Exploring a nanobody against archaeal Rpo6

The target is Rpo6, a subunit of archaeal DNA-directed RNA polymerase: MKIGPPWLTRFERARIIGIRALQISLGAPVLIQVSEELSDPITIAEKELELGLLPIIVVRWTPEGKIQEIPIKYLKLRPQL

The starting nanobody, numbered sequentially along its chain: QVQLQESGGGLVQAGGSLRLSCAASGNIDGIVVTGWYRQAPGKERELVAGISSVGMTLYADSVKGRFTISRDNAKNTVYLQMNSLKPEDTAVYYCAVKKRRSAGSRGLRSYWGQGTQVTVSS

Computed backbone of the complex, before any changes:
């Protein structure tokens, strides 16, 4: 049983991109080919997320205090609207 | 032309605490991240903690829960509070900032401090 929608929420997405961009800015190896035009850490993080390359676990919880850890590969990147 | 001055290192017993400071001066406009790195003898330099200009923080797994990075914008100083120190934390600690190169560029340029020794005895 999963908490929340079957897709990555916009707040979860923004947090993931922000954290990954910070890692890249601080010297973490990038997971995609970069070019002269693709050197911005935020843009790199967005591409890594879109390509499904980030091994991230999303943590969600309910008001009752239940916690679920969801590997990002089980979440769609956009809502089914 | 950013100058970084680290301070606060020294010798401390295991379980003790130290607070490192990294004071930035010179042309500090455009700094986007500040990081603390460490290098023990015979080992590669590793990231310990980082803080962005908007306050997002990142920690190495080995220091989570023990170390806290913070920023005082009025003093242009970034701190690393190191609690519950272990002998394996012994290293030279370096401060580095990442700054936008210039107008129209998204690339970052790194500026490094000279390092401060932290020694944790058992």
């Amino acid at each position: 049983m999963k908490i929340g929608p079957p897709w990555l929420t916009r707040f979860e997405r923004a947090r993931i991109i922000g954290i990954r961009a910070l890692q890249i800015s601080l010297g973490a190896p990038v997971l995609i080919q970069v070019s002269e035009e693709l050197s911005d850490p935020i843009t790199i993080a967005e591409k890594e997320l879109e390509l499904g390359l980030l091994p991230i676990i999303v943590v969600r919880w309910t008001p009752e205090g239940k916690i679920q850890e969801i590997p990002i590969k089980y979440l769609k990147l956009r809502p089914q609207l | 032309q950013v100058q970084l001055q680290e301070s606060g290192g020294g010798l401390v017993q295991a379980g003790g605490s130290l607070r490192l400071s990294c004071a930035a001066s010179g042309n500090i406009d455009g700094i986007v991240v500040t990081g603390w790195y460490r290098q023990a003898p015979g080992k590669e330099r590793e990231l310990v903690a980082g803080i962005s200009s908007v306050g997002m923080t990142l920690y190495a797994d080995s220091v989570k829960g023990r170390f806290t990075i913070s920023r005082d914008n009025a003093k242009n100083t970034v701190y690393l509070q190191m609690n519950s120190l272990k002998p394996e934390d012994t290293a030279v600690y370096y401060c580095a900032v990442k700054k936008r190169r210039s107008a129209g560029s998204r690339g970052l340029r790194s500026y490094w401090g000279q390092g401060t020794q932290v020694t944790v005895s058992s």

Every structure and outcome here is a computer prediction, with no laboratory measurement behind it.

Does V33F+L58N+R106L+L108F strengthen binding? These replacements span the nanobody's three binding loops, CDR1 to CDR3, and the old residues have no known contacts because the starting design cannot be placed reliably on Rpo6. No, predicted binding gets weaker. The variant cannot be placed either, so the starting design remains the incumbent, the best so far.

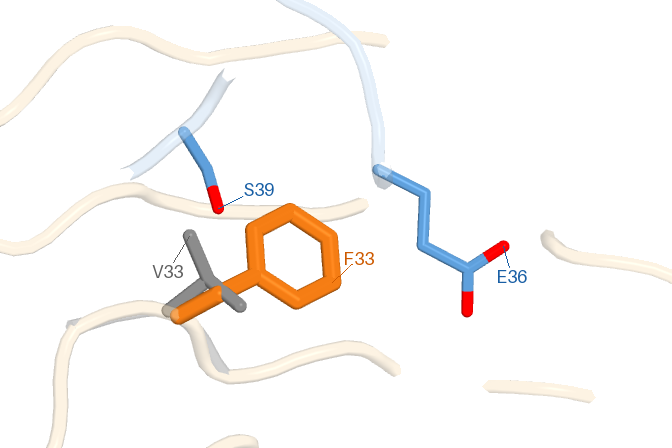
V33F near target E36 and S39, with the old binder overlaid on the new pose, the old side chain gray, the new one orange and target residues blue. Here and below, any dashes link polar atoms that lie close in one sampled model; some don't hold up in repeat predictions, and the text doesn't count them.

Should I prioritize M56I+R101Y+A103P+R106H, one replacement in CDR2 and three in CDR3, all at positions without known partners? No, predicted binding falls. The variant sheds two arginines but finds no dependable pose, leaving no contacts to explain the decline.

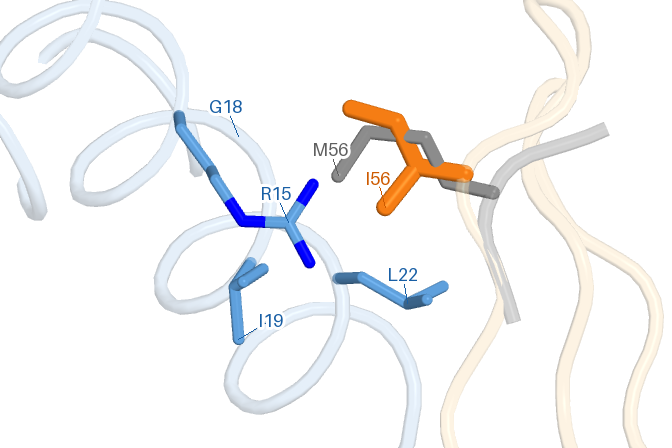
M56I beside target R15, G18, I19 and L22.

What happens with T57A+K98Y, which trims a CDR2 threonine and makes a CDR3 lysine aromatic, neither yet located on the target? Modelled binding decreases. Placement is still uncertain, and neither replacement can be singled out.

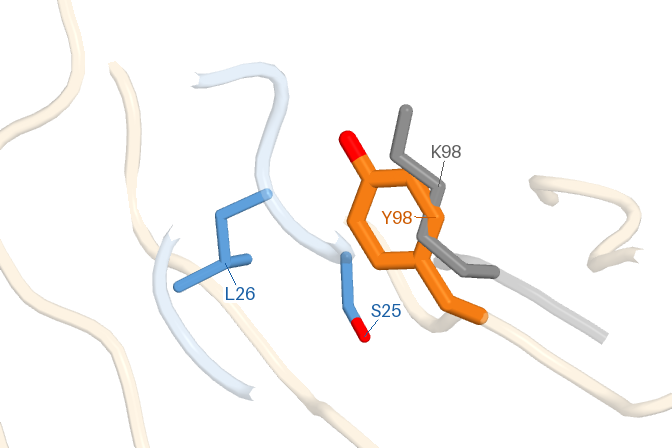
K98Y beside target S25 and L26.

Does R106G+G107R, which shifts an arginine one step along the still unplaced CDR3, bind more or less avidly than the incumbent? More avidly, the prediction says, and it becomes the incumbent. A credible pose emerges, with binder G106 grazing target S39, D40 and P41, and binder R107 brushing S39. The glycine may let the loop settle against this acidic stretch, though the two replacements cannot be judged separately.

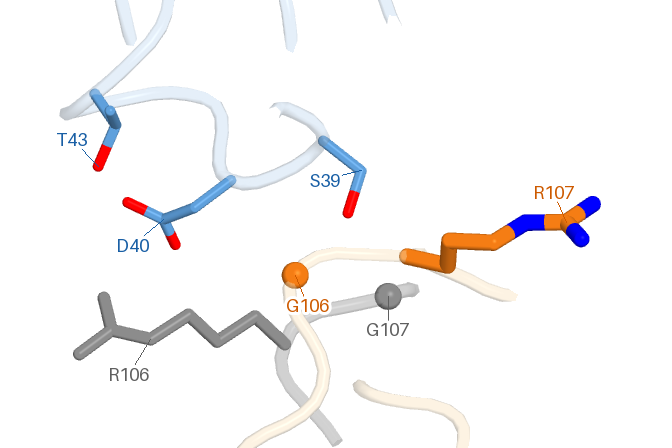
R106G+G107R beside target S39, D40 and T43.

Does G50I+L58S strengthen binding? In CDR2, G50 lies lightly against target L22 and L26, while L58 rests on target L22 and Q23. No, predicted binding gets much weaker, and the pose becomes unreliable. Isoleucine may crowd the target helix, serine may give up useful hydrophobic contact, or both.

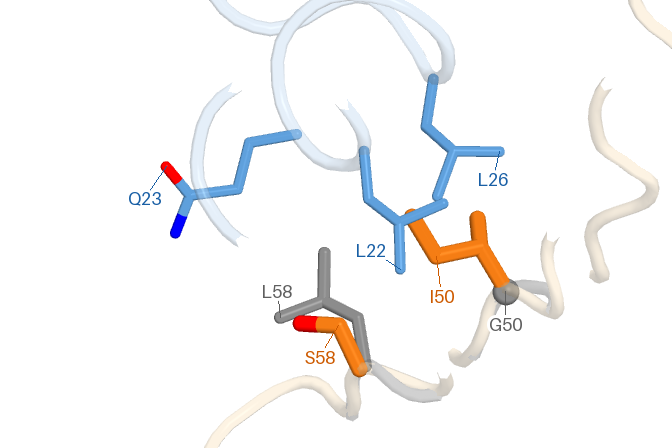
G50I+L58S overlaid on the incumbent's pose, with target L22, Q23 and L26.

Is T34I+L108K worth prioritizing? T34 in CDR1 only skims target L26, and L108 in CDR3 leans on target S25. No, expected binding falls sharply, with no convincing placement left. A charged lysine may be a poor substitute for a packed leucine, but the CDR1 replacement could also be responsible.

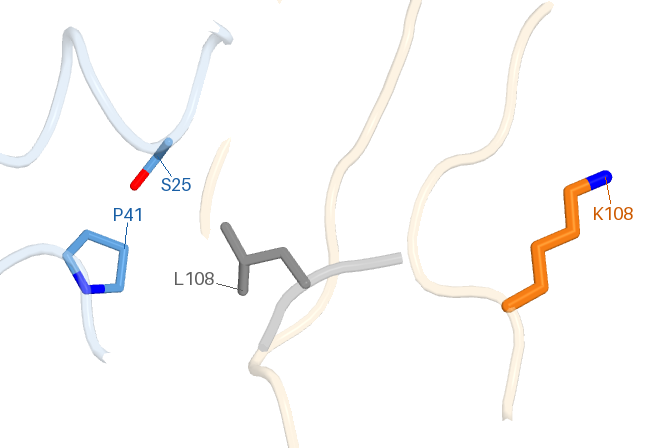
L108K overlaid on the incumbent's pose, with target S25 and P41.

What happens if L108F alone replaces that leucine next to target S25? Predicted binding decreases greatly, and the pose is again in doubt. Phenylalanine is hydrophobic too, so the position probably depends on leucine's size and shape as well as its greasiness.

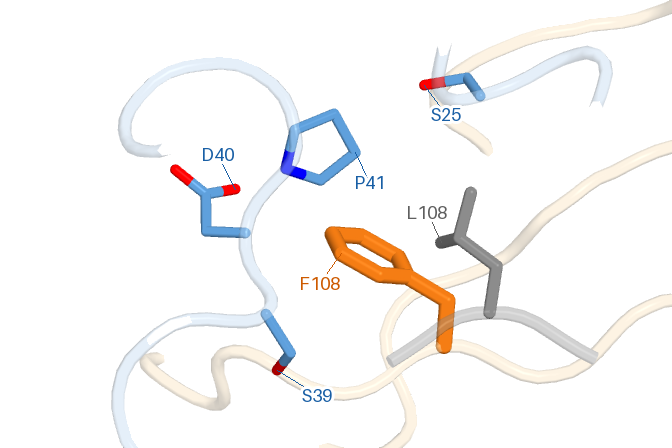
L108F beside target S25, S39, D40 and P41.

Is V33A more or less avid than the incumbent, whose CDR1 valine presses on target L22, S25 and L26? More avid in the model, and it is carried forward. Alanine touches the same three residues only lightly, but contacts form elsewhere: binder S52 with target L22, binder M56 with target R15, and binder K98 with target S25. The valine may have been propping the surfaces apart, so that a smaller side chain lets its neighbors close in.

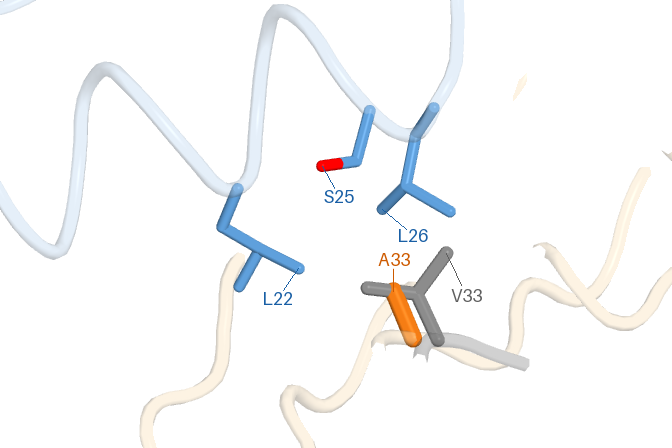
V33A beside target L22, S25 and L26.

Does R107K strengthen binding? In the new incumbent, this CDR3 arginine forms a salt bridge with target E36 and lies against S39. No, predicted binding stays about the same, and arginine is retained. Lysine keeps both contacts and adds a backbone hydrogen bond to target S39, suggesting that either long, positive side chain can serve.

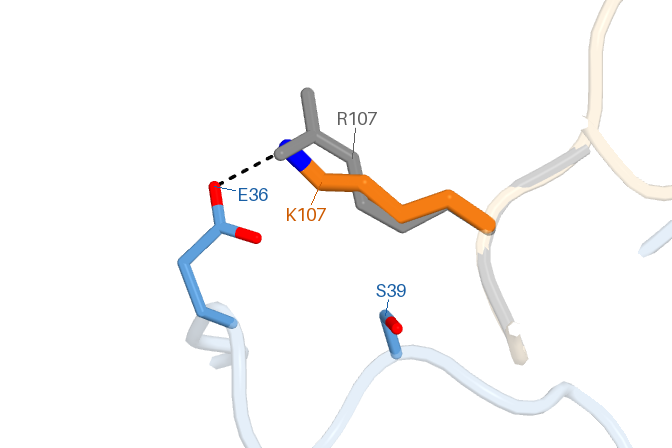
R107K beside target E36 and S39.

Should I prioritize A33S+G50V+S52M+G106D? Binder A33, G50 and S52 all meet the target around L22, while G106 skirts target S39, D40 and P41. No, computed binding falls steeply, and no trustworthy pose remains. All four replacements add bulk, and one brings a negative charge near target D40, so several causes are plausible.

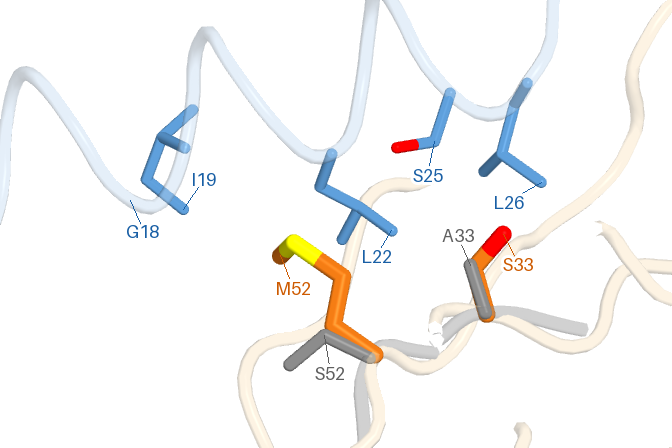
A33S and S52M overlaid on the incumbent's pose, with target G18, I19, L22, S25 and L26.

What does S52F do, given that this CDR2 serine nestles against target L22? Predicted binding decreases greatly, and the nanobody loses its clear placement. An aromatic ring can pair well with leucine, but there is probably too little room for one here.

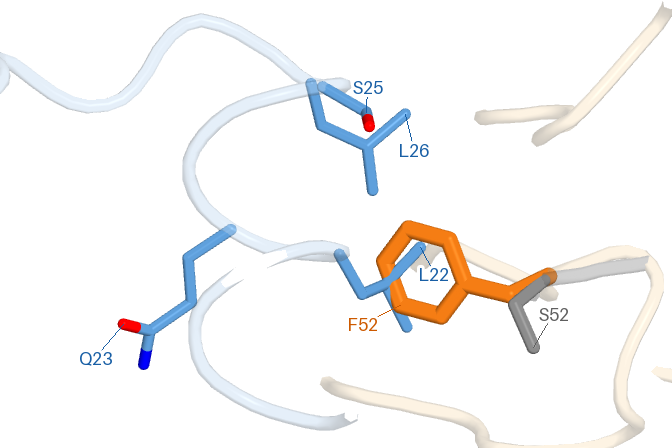
S52F overlaid on the incumbent's pose, with target L22, Q23, S25 and L26.

Does S52Q, replacing the same serine beside target L22, bind more or less avidly? Less avidly, by prediction. Glutamine still rests on L22, so the contacts alone do not explain the loss. Its flexible, polar chain may be tolerated better than a ring while still being too long.

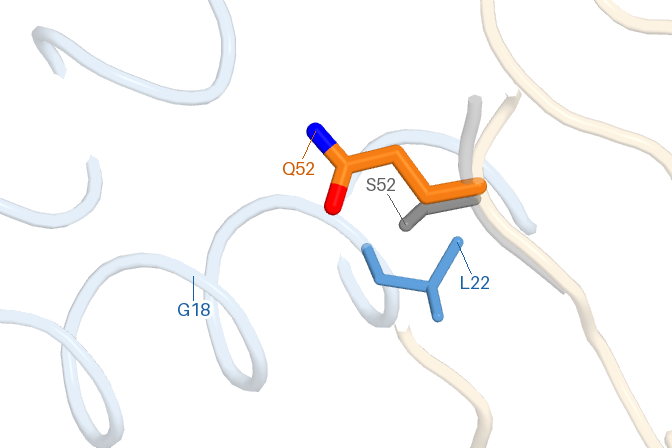
S52Q beside target G18 and L22.

Does I28T+M56F+L58I+G104S strengthen binding? In CDR2, M56 covers target R15, G18 and I19, and L58 covers target L22, Q23 and L26. Binder I28 in CDR1 and G104 in CDR3 have no lasting contact. Yes, predicted binding strengthens, making this the incumbent. F56 and I58 keep the same partners, T28 and S104 still have none, and binder A33 now sits firmly on target L26. A phenyl ring could suit the space left by target G18's lack of a side chain, but no single replacement can claim the gain.

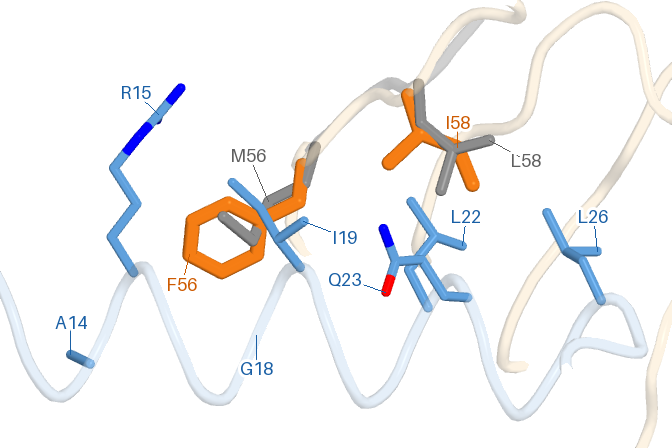
M56F and L58I beside target A14, R15, G18, I19, L22, Q23 and L26.

Is G50L one to prioritize, with the CDR2 glycine just reaching target L22 and L26? No, expected binding falls a long way, and the pose turns uncertain. What looks like a chance to add hydrophobic contact may be space the target's leucines already need.

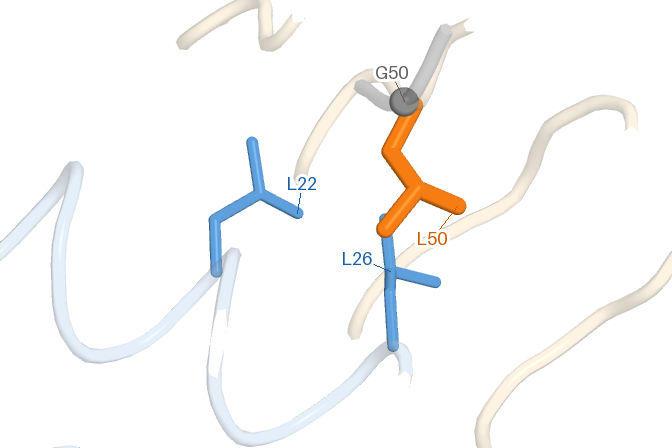
G50L overlaid on the incumbent's pose, with target L22 and L26.

What happens with G35S+R100A+G106D+R107P? G35 in CDR1 grazes target L26. In CDR3, G106 brushes target S39, D40 and P41, while R100 and R107 form salt bridges with target D40 and E36 respectively. Modelled binding decreases greatly, with no reliable placement. Removing both arginines and adding an aspartate probably spoils the charge match with this acidic loop, though the proline or serine could contribute.

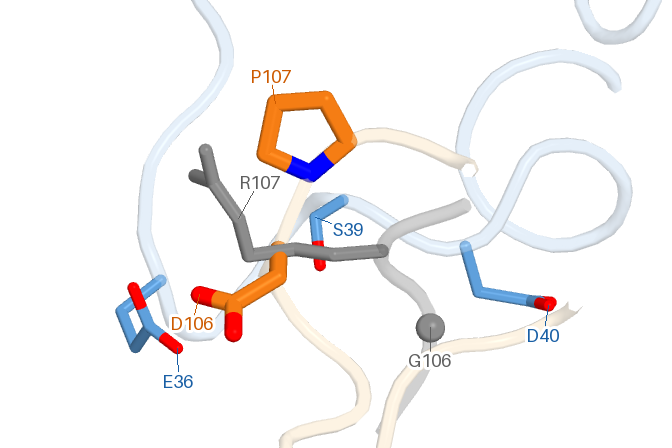
G106D and R107P overlaid on the incumbent's pose, with target E36, S39 and D40.

Is G50M, at the glycine facing target L22 and L26, more or less avid than the incumbent? Far less avid in the prediction, and without a secure pose. Even flexible methionine seems not to fit. Every larger residue tried here, alone or in combination, accompanies a large loss, which points to a lack of space.

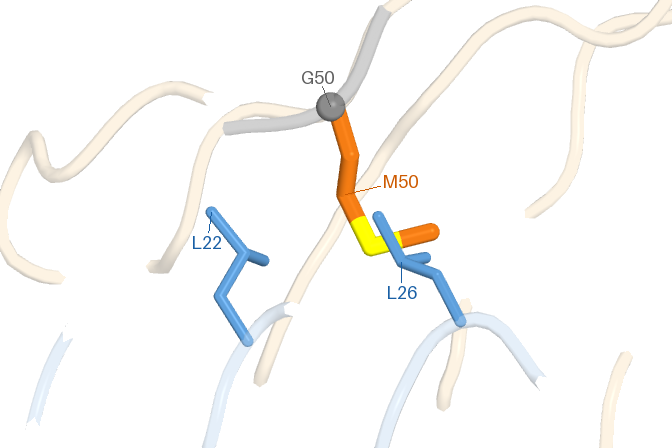
G50M overlaid on the incumbent's pose, with target L22 and L26.

Does I58R strengthen binding, where the CDR2 isoleucine lies across target L22, Q23 and L26? No, predicted binding gets much weaker, and the pose is no longer dependable. Arginine likely pays a price for burying its charge against a largely hydrophobic patch.

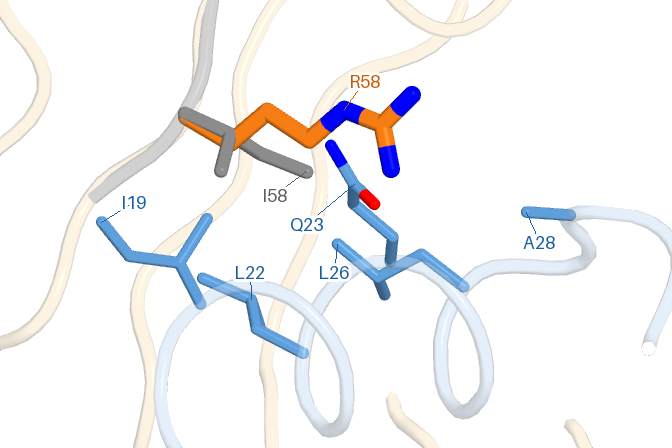
I58R overlaid on the incumbent's pose, with target I19, L22, Q23, L26 and A28.

Should I prioritize S52L, at the serine that contacts target L22? No, computed binding falls heavily, and placement becomes uncertain. Leucine joins phenylalanine and glutamine in faring worse than serine, so a small side chain appears to suit this position best.

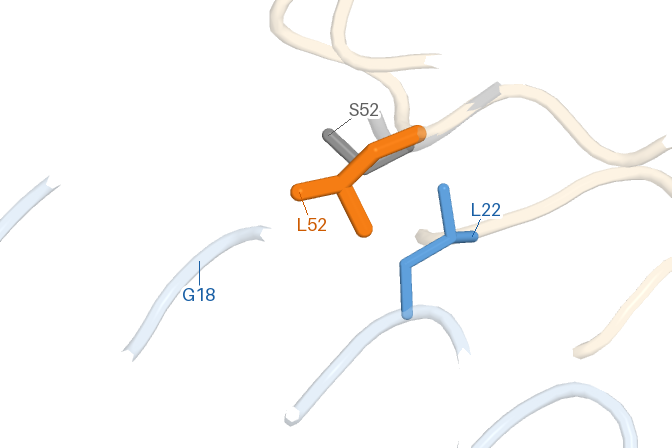
S52L beside target G18 and L22.

What happens with I58L+A103P+G106R+R107G? Binder I58 rests on target L22, Q23 and L26, and A103 has no consistent partner. G106 skims target S39, D40 and P41, while R107 pairs with target E36. Predicted binding decreases. L58 keeps the same partners and P103 gains none. R106 lies against target E37 and D40 and hydrogen bonds to the backbone of each, but G107 only brushes target S39. The E36 salt bridge is gone, as is binder A33's firm contact with target L26. Those losses may outweigh the new bonds, though no replacement is isolated.

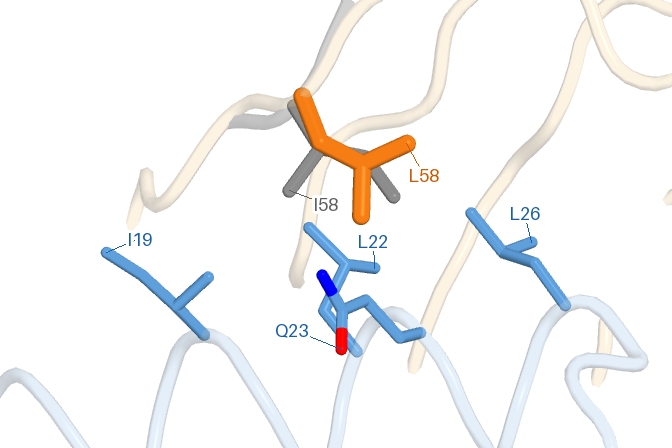
I58L beside target I19, L22, Q23 and L26.

The best design overall is the starting nanobody with I28T+V33A+M56F+L58I+G104S+R106G+G107R. It is predicted to bind far better than the start, with moderate confidence in the modelled interface.

Its sequence is: QVQLQESGGGLVQAGGSLRLSCAASGNTDGIVATGWYRQAPGKERELVAGISSVGFTIYADSVKGRFTISRDNAKNTVYLQMNSLKPEDTAVYYCAVKKRRSASSGRLRSYWGQGTQVTVSS

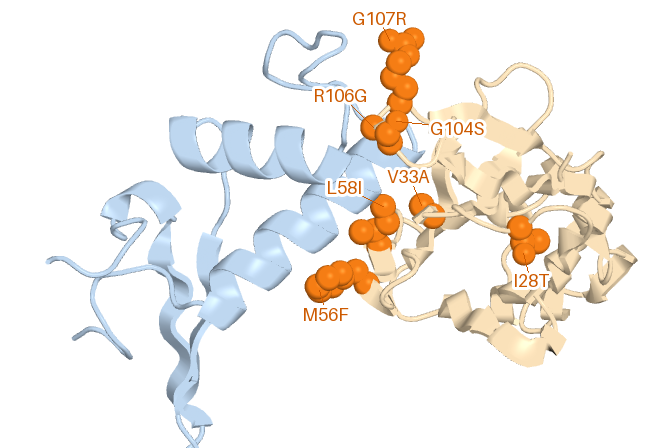
The final complex, with the target pale blue, the binder pale orange and side chains that differ from the start as orange spheres.

The predictions favor a binder that fits closely over Rpo6's helical face and brings positive charge to the nearby acidic loop. On the helix, they favor hydrophobic side chains: binder F56 over target R15, G18 and I19, binder I58 over target L22, Q23 and L26, and binder L108 against target S25 and P41. Target L26 is a hub, also meeting binder A33, K98 and framework L47, while framework Y37 hydrogen bonds to its backbone. Around target L22 and L26, small binder residues do best: alanine at 33, glycine at 50 and serine at 52.

At the loop, the favored arrangement has binder R100 paired with target D40, glycine at binder position 106, and arginine or lysine at 107 reaching target E36. The predictions argue against bulk at binder positions 50 and 52, arginine at 58 and phenylalanine at 108. Less certainly, since the evidence comes from combined replacements, they also disfavor removing CDR3's salt bridges or placing an acidic residue at 106.